The target was molybdopterin converting factor, small subunit, from Actinomycetes.

Target sequence: MQFHFSGLLLRFTGYERSVTVEADSLAEAMRSVRVRFPQLGPVLWDDEGRLRQVHRLIVNGEVVAADTDRPLRDGDEVEFLTAVAGG

Starting minibinder sequence: SLNRLKKKYKKIFLNNLKQAKALLKEAKGKSKKLTDFAENMVADIKEQLAFVEAVDESFSFKDTAFFLKLAKDVFTNNIKEIKKQLKKLN

The two are predicted to dock like this:
């Protein structure tokens, strides 16, 4: 599956906009990202391990709950979106 | 309050943007590497200004404050670093 990053997050991925992660679940994919990019951890998650509520977690174009696991497949795309003007 | 937080960081990021644009102008013609760095910084600051405008009360105040401070620290360090590197070219 692929993770996509944009905006300020790119400073913590070495400006890699997209990375391939081998994971069978959203939770596994999230752990892999934290291991691969340790400086993203505090940016994405609070002290209680919850996704900071300035980000949205998008799976295949759908906003999903970050605290609810789900299976992932090859070709799935996951993205962190930081607040966008939606007014 | 959220409005006070947004006003504070909008002012900070507008100042950062002014400085970044000046550094971009200075880097042009001296170093392609520093020009690219400054262009990325200008783009990043513009995105943070958009973030400041986009946040509202549906977002966590605590997380908003954290992310805005993080961005300020990144931009402050980037401005400091590019100024340092430009001085070394002369």
């Amino acid at each position: 599956m692929q993770f996509h990053f944009s905006g300020l997050l790119l400073r913590f991925t070495g400006y890699e906009r997209s990375v391939t992660v081998e994971a069978d679940s959203l939770a596994e994919a999230m752990r892999s990202v934290r291991v691969r990019f340790p400086q993203l951890g505090p940016v994405l998650w609070d002290d209680e391990g919850r996704l900071r509520q300035v980000h949205r977690l998008i799976v295949n174009g759908e906003v999903v709950a970050a605290d609810t696991d789900r299976p992932l497949r090859d070709g799935d795309e996951v993205e962190f979106l930081t607040a966008v003007a939606g007014g | 309050s959220l409005n006070r937080l947004k006003k504070k960081y909008k002012k900070i990021f507008l100042n950062n943007l002014k400085q970044a644009k000046a550094l971009l102008k200075e880097a042009k013609g001296k170093s392609k590497k520093l020009t690219d760095f400054a262009e990325n910084m200008v783009a990043d600051i513009k995105e943070q200004l958009a973030f400041v405008e986009a946040v509202d009360e549906s977002f966590s105040f605590k997380d908003t404050a954290f992310f805005l401070k993080l961005a300020k620290d990144v931009f402050t360090n980037n401005i400091k670093e590019i100024k340092k590197q430009l001085k070394k070219l002369n």

Every structure and outcome here reflects a computational prediction of the interface, not a laboratory measurement.

The first design combined F67Y and L70V in the binder's third helix and was predicted to bind about as well as the starting sequence. Neither version could be placed reliably on the target, so there were no contacts to compare. The start remained the parent, the best design so far and the base for further edits.

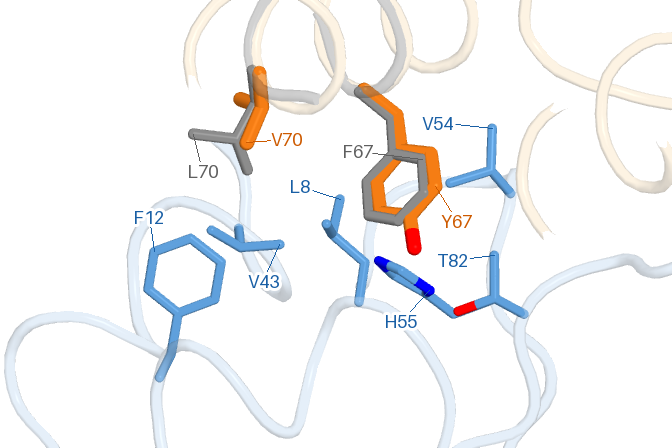
F67Y and L70V, with old side chains in gray, new ones in orange, and target residues including Leu8, Phe12 and Val54 in blue. Dashes in these pictures mark polar contacts in a single prediction; the discussion ignores those that don't recur across predictions.

F59I, in the loop between the binder's second and third helices, left predicted binding essentially unchanged. With either the aromatic ring or the smaller branched side chain, the binder's position was uncertain, and the parent stayed.

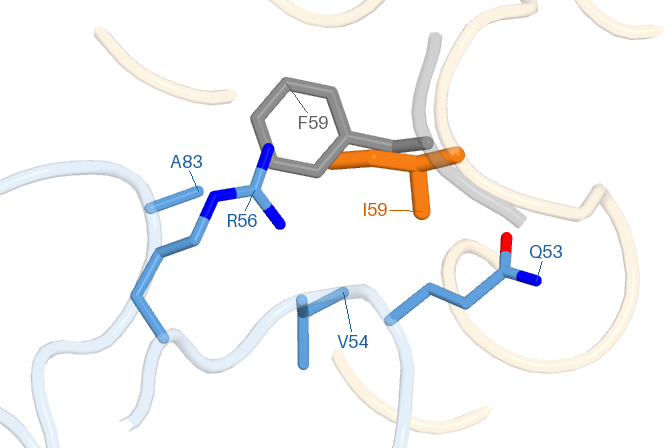
F59I with target residues Gln53, Val54, Arg56 and Ala83.

With F66W in the third helix, the design was predicted to bind no better or worse. Enlarging the ring still gave no dependable binding arrangement, and the edit was dropped.

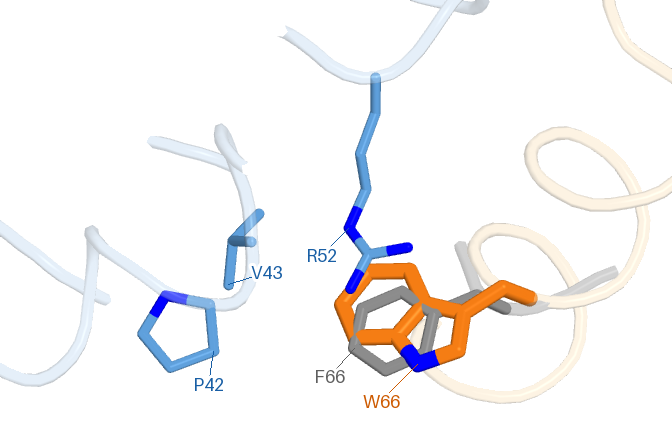
F66W with the target's Pro42, Val43 and Arg52.

N78E, farther along the third helix, gave a design predicted to bind far more tightly. With neutral asparagine the binder had no clear placement; now it had one, and Glu78 formed a salt bridge with the target's Arg11. The longer, negatively charged side chain probably anchored the helix to that arginine. This design became the parent.

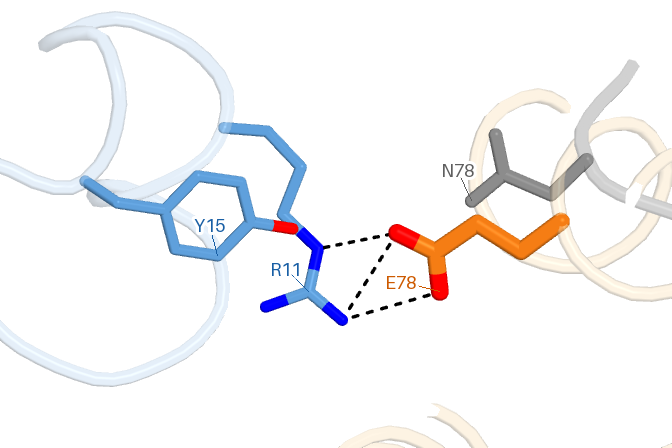
N78E with target residues Arg11 and Tyr15.

Pairing D44E in the second helix with A71S in the third produced a design predicted to bind more weakly. Asp44 had rested against the target's Gly7 and Arg11 and formed a salt bridge with the arginine, whereas Glu44 kept only the bridge. Ala71 had sat against the target's Leu8, which the polar serine merely grazed. Either loss of close fit could have been responsible, and neither edit was kept.

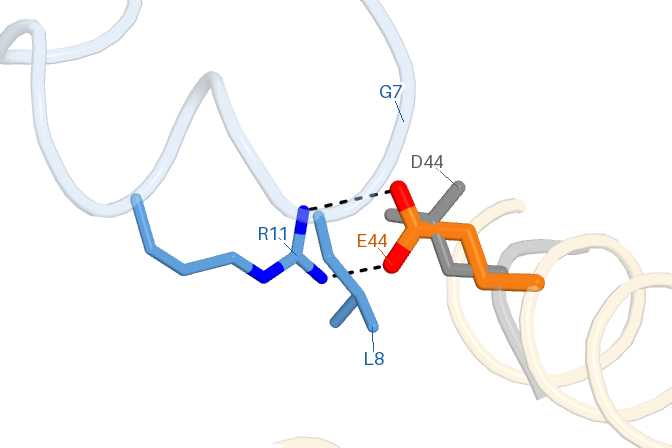
D44E with the target's Gly7, Leu8 and Arg11.

The design carrying N40F in the second helix was predicted to bind much like the parent. Asparagine had only brushed the target's Arg11 and Tyr15, while phenylalanine lay against both and reached Leu10. The added contact brought no clear benefit, for reasons the contacts did not reveal, and Asn40 stayed.

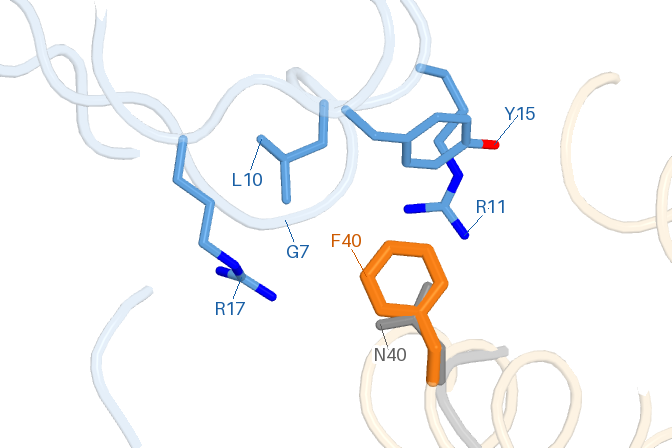
N40F with target residues including Leu10, Arg11 and Tyr15.

With S60R in the loop and D63Q in the third helix, the binder was predicted to bind far worse. Ser60 had touched the target's Gln53; Arg60 made a backbone hydrogen bond to it but brought a positive charge near the target's Arg50. Gln63 preserved Asp63's hydrogen bond to the Gln53 backbone and removed a negative charge beside the target's Asp46, yet lost the packing and salt bridge with its Arg52. New repulsion, the lost charge pair or both may explain the drop. Both edits were discarded.

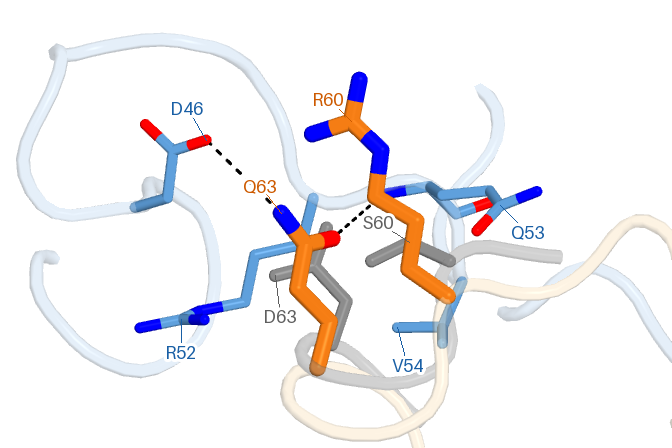
S60R and D63Q with the target's Asp46, Arg52, Gln53 and Val54.

F51E, in the second helix, yielded a design predicted to bind far more weakly. Phe51 had covered the target's Val54 and Thr82, and with glutamate there the binder could no longer be placed reliably. A charge probably suited this largely nonpolar patch poorly, since burying a carboxylate strips away its water. Phe51 was retained.

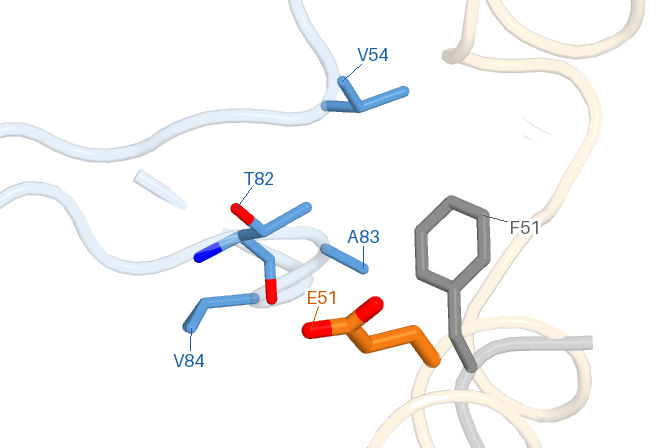
F51E with target residues Val54, Thr82, Ala83 and Val84.

The design with D44Y in the second helix and L70M in the third was predicted to bind much worse. In the parent, Asp44 paired with the target's Arg11, and Leu70 nestled among its Leu8, Phe12 and Val43. The variant had no trustworthy placement and was set aside. Replacing the acid with a bulky ring was a plausible cause, but the more flexible methionine could also have contributed.

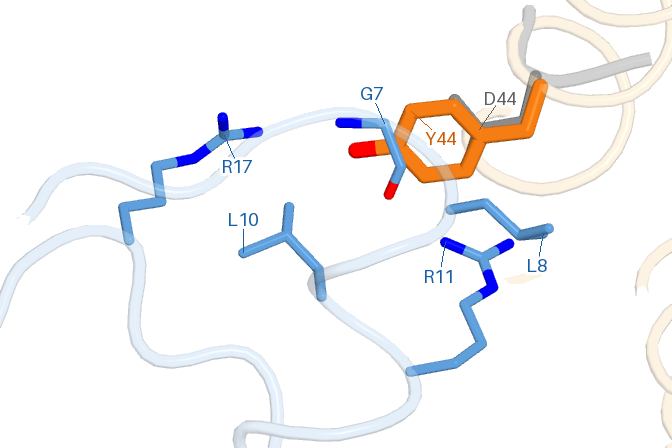
D44Y with target residues including Gly7, Leu8 and Arg11.

D63L and F66Y, both in the third helix, together gave a design predicted to bind far more weakly. Asp63 had formed a salt bridge with the target's Arg52, while Phe66 leaned on that arginine and the target's Pro42. Afterward the binder's position was unresolved. Leucine cannot pair with a charge, although the effect of tyrosine's hydroxyl could not be separated from that loss. The parent was unchanged.

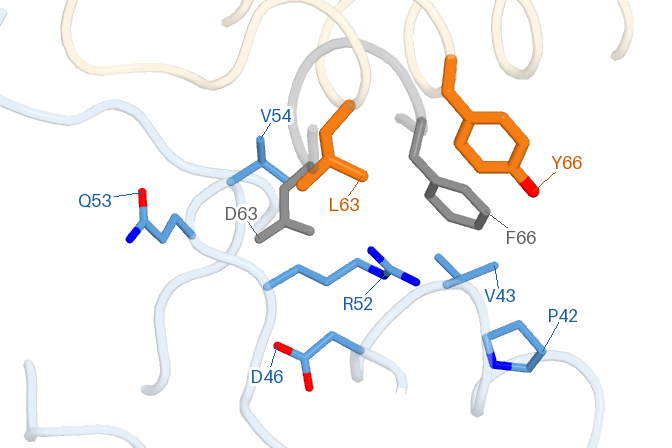
D63L and F66Y with target residues including Pro42, Arg52 and Gln53.

With N40M in the second helix and S60E in the loop, the design was predicted to bind better. Met40 settled against the target's Tyr15, which asparagine had only skimmed. Glu60 maintained serine's contact with the target's Gln53 and added a backbone hydrogen bond. Elsewhere, the binder's Phe37, Phe59 and Glu78 gained packing against the target's Tyr15, Gln53 and Arg11, respectively. The fit seemed closer in both regions, though neither edit could be credited alone. Both passed into the new parent.

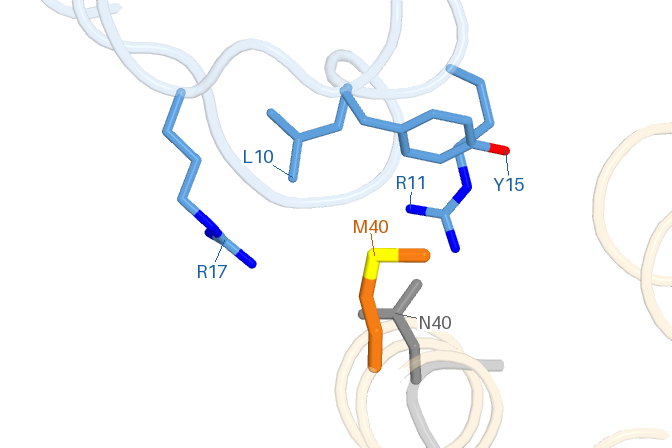
N40M with the target's Leu10, Arg11, Tyr15 and Arg17.

E60Q, in the loop, made no appreciable difference to predicted binding. Glutamine reproduced glutamate's packing and backbone hydrogen bond with the target's Gln53, suggesting that this position did not need a negative charge. The parent kept Glu60.

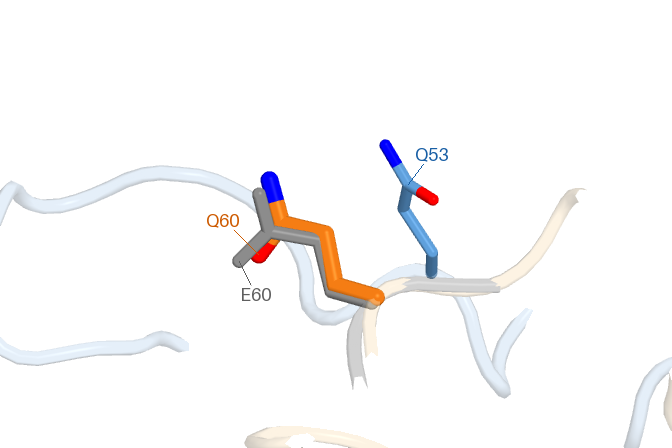
E60Q with the target's Gln53.

The design with F75E in the third helix was predicted to bind more weakly. It exchanged phenylalanine's contact with the target's Leu8 for a salt bridge to Arg11. The binder's Phe51 shifted from the target's Thr82 to Ala83, and binder residues Asp44 and Ala54 lost packing against the target's Arg11 and Val84, respectively. With Asp44 and Glu78 already serving that arginine, another acid apparently could not repay the lost packing. The edit was dropped.

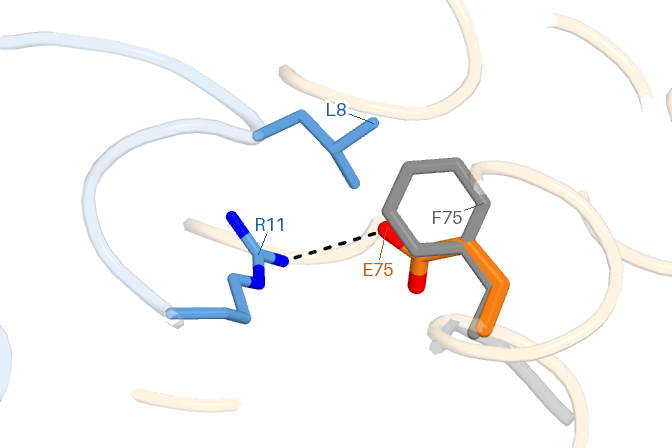
F75E with target residues Leu8 and Arg11.

After Q48L in the second helix, the binder was predicted to bind about as tightly as before. Glutamine had lightly touched the target's Leu8, and leucine found no consistent partner. The binder's Asp44 lost packing with the target's Arg11, as did Phe66 with the target's Pro42 and Val43, without evident cost. Position 48 seemed peripheral, and glutamine stayed.

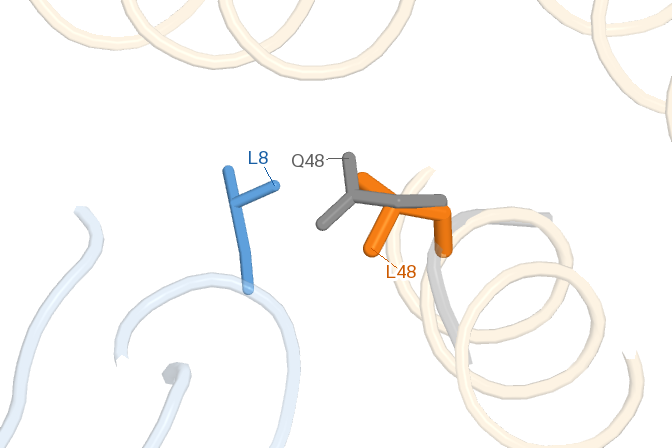
Q48L with the target's Leu8.

Combining S58L in the loop with T64Y in the third helix gave a design predicted to bind worse. Before and after, position 58 only grazed the target's Gln53, and position 64 its Val54. The binder's Asp63 was no longer close to the target's Asp46, which should if anything have helped. The contacts did not explain the result, and neither edit was kept.

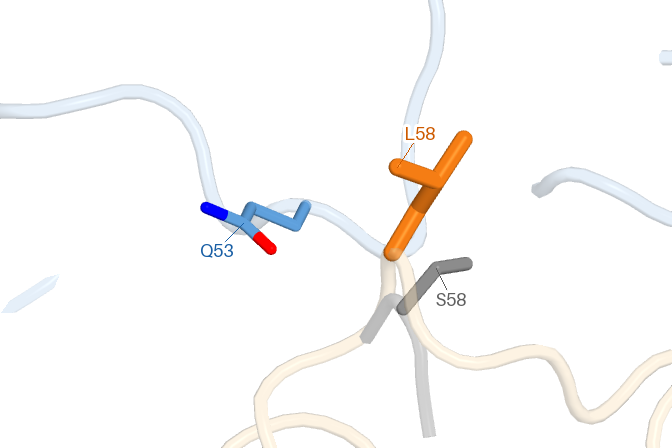
S58L with the target's Gln53.

The loop edit F59I, made this time on the current parent, produced a design predicted to bind more tightly. Phenylalanine had contacted the target's Gln53, Val54 and Ala83; isoleucine held only Gln53 and Val54, and the binder's Phe66 lost contact with the target's Pro42. A compact, branched side chain may have fitted the loop better, though the contacts alone did not show why. The same edit had made no difference in the starting sequence, so its value apparently depended on the rest of the interface. This design became the parent.

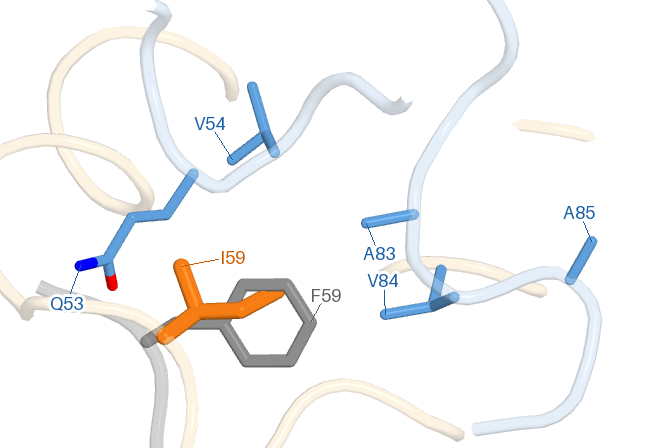
F59I with target residues including Gln53, Val54 and Ala83.

With I59Q at the same loop position, the design was predicted to bind far worse. Glutamine still met the target's Gln53 but lost Val54, while the binder's Phe66 regained the target's Pro42. Both phenylalanine and isoleucine had reached Val54, so nonpolar contact with that valine probably mattered. Ile59 was retained.

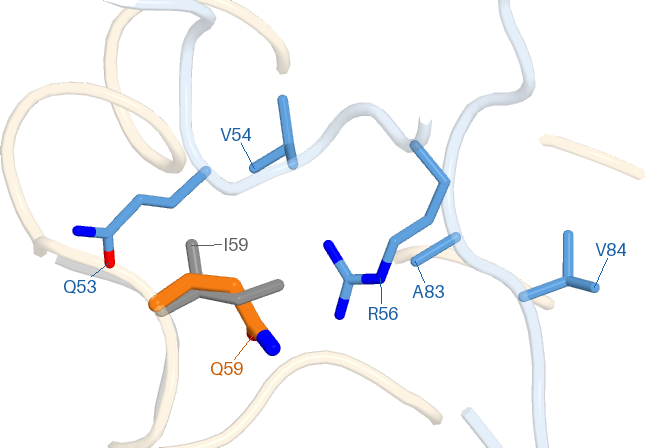
I59Q with target residues including Gln53, Val54 and Arg56.

D56S, also in the loop, left predicted binding about level with the parent's. Neither aspartate nor serine made lasting contact with the target, which likely explained the indifference. The edit was not carried forward.

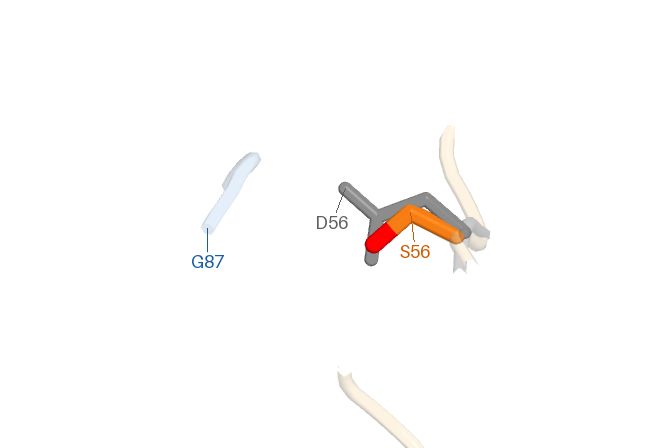
D56S with the target's Gly87.

The design pairing F51Y in the second helix with L70V in the third was predicted to bind more weakly. Tyr51 kept the target's Thr82 but traded Val54 for Ala83 and Val84. The shorter Val70 held the target's Leu8 and Phe12 but no longer reached Val43. The binder's Ile59 also left the target's Val54 for Ala85, while binder residues Phe66 and Val74 gained the target's Pro42 and Phe12, respectively. Reduced coverage of Val54 or Val43 may have outweighed these gains, and the parent stood.

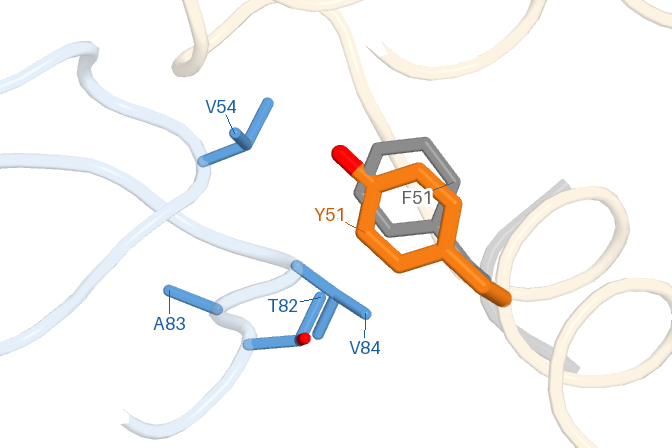
F51Y with the target's Val54, Thr82, Ala83 and Val84.

The best design overall carried N40M, F59I, S60E and N78E. It had a confidently modelled interface and was predicted to bind far more tightly than the start.

Final sequence: SLNRLKKKYKKIFLNNLKQAKALLKEAKGKSKKLTDFAEMMVADIKEQLAFVEAVDESIEFKDTAFFLKLAKDVFTNEIKEIKKQLKKLN

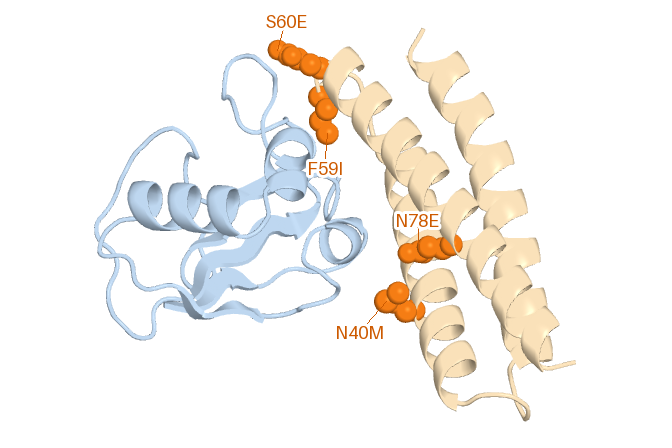
The whole final complex, with the target in pale blue, the binder in pale orange and side chains that differ from the start as orange spheres.

Taken together, the predictions favored a nonpolar binder face flanked by acids that met the target's arginines. The binder's Glu78, the clearest gain from a single edit, paired with the target's Arg11 and hydrogen-bonded to its Tyr15. Binder residues Asp44 and Asp63 paired with the target's Arg11 and Arg52, respectively. Every design replacing either aspartate fared worse, though each also carried another edit.

On the nonpolar face, the predictions favored Phe51 and Ile59 over the target's Val54, and Phe75 against its Leu8. The binder's Phe67, Leu70, Ala71 and Val74 also surrounded that leucine, while Phe66 lay against the target's Val43 and Arg52, and Phe37 and Met40 against its Tyr15. Binder position 60 accepted glutamate or glutamine beside the target's Gln53.

The predictions argued against glutamate at binder positions 51 and 75 and glutamine at 59. Less certainly, because the edits came in pairs, they also disfavored arginine at 60, tyrosine at 51, serine at 71, replacing Leu70, and added bulk at 58 and 64. Extra contact alone did not reliably improve predicted binding; matching each side chain's charge and shape to its patch of the target appeared to matter more.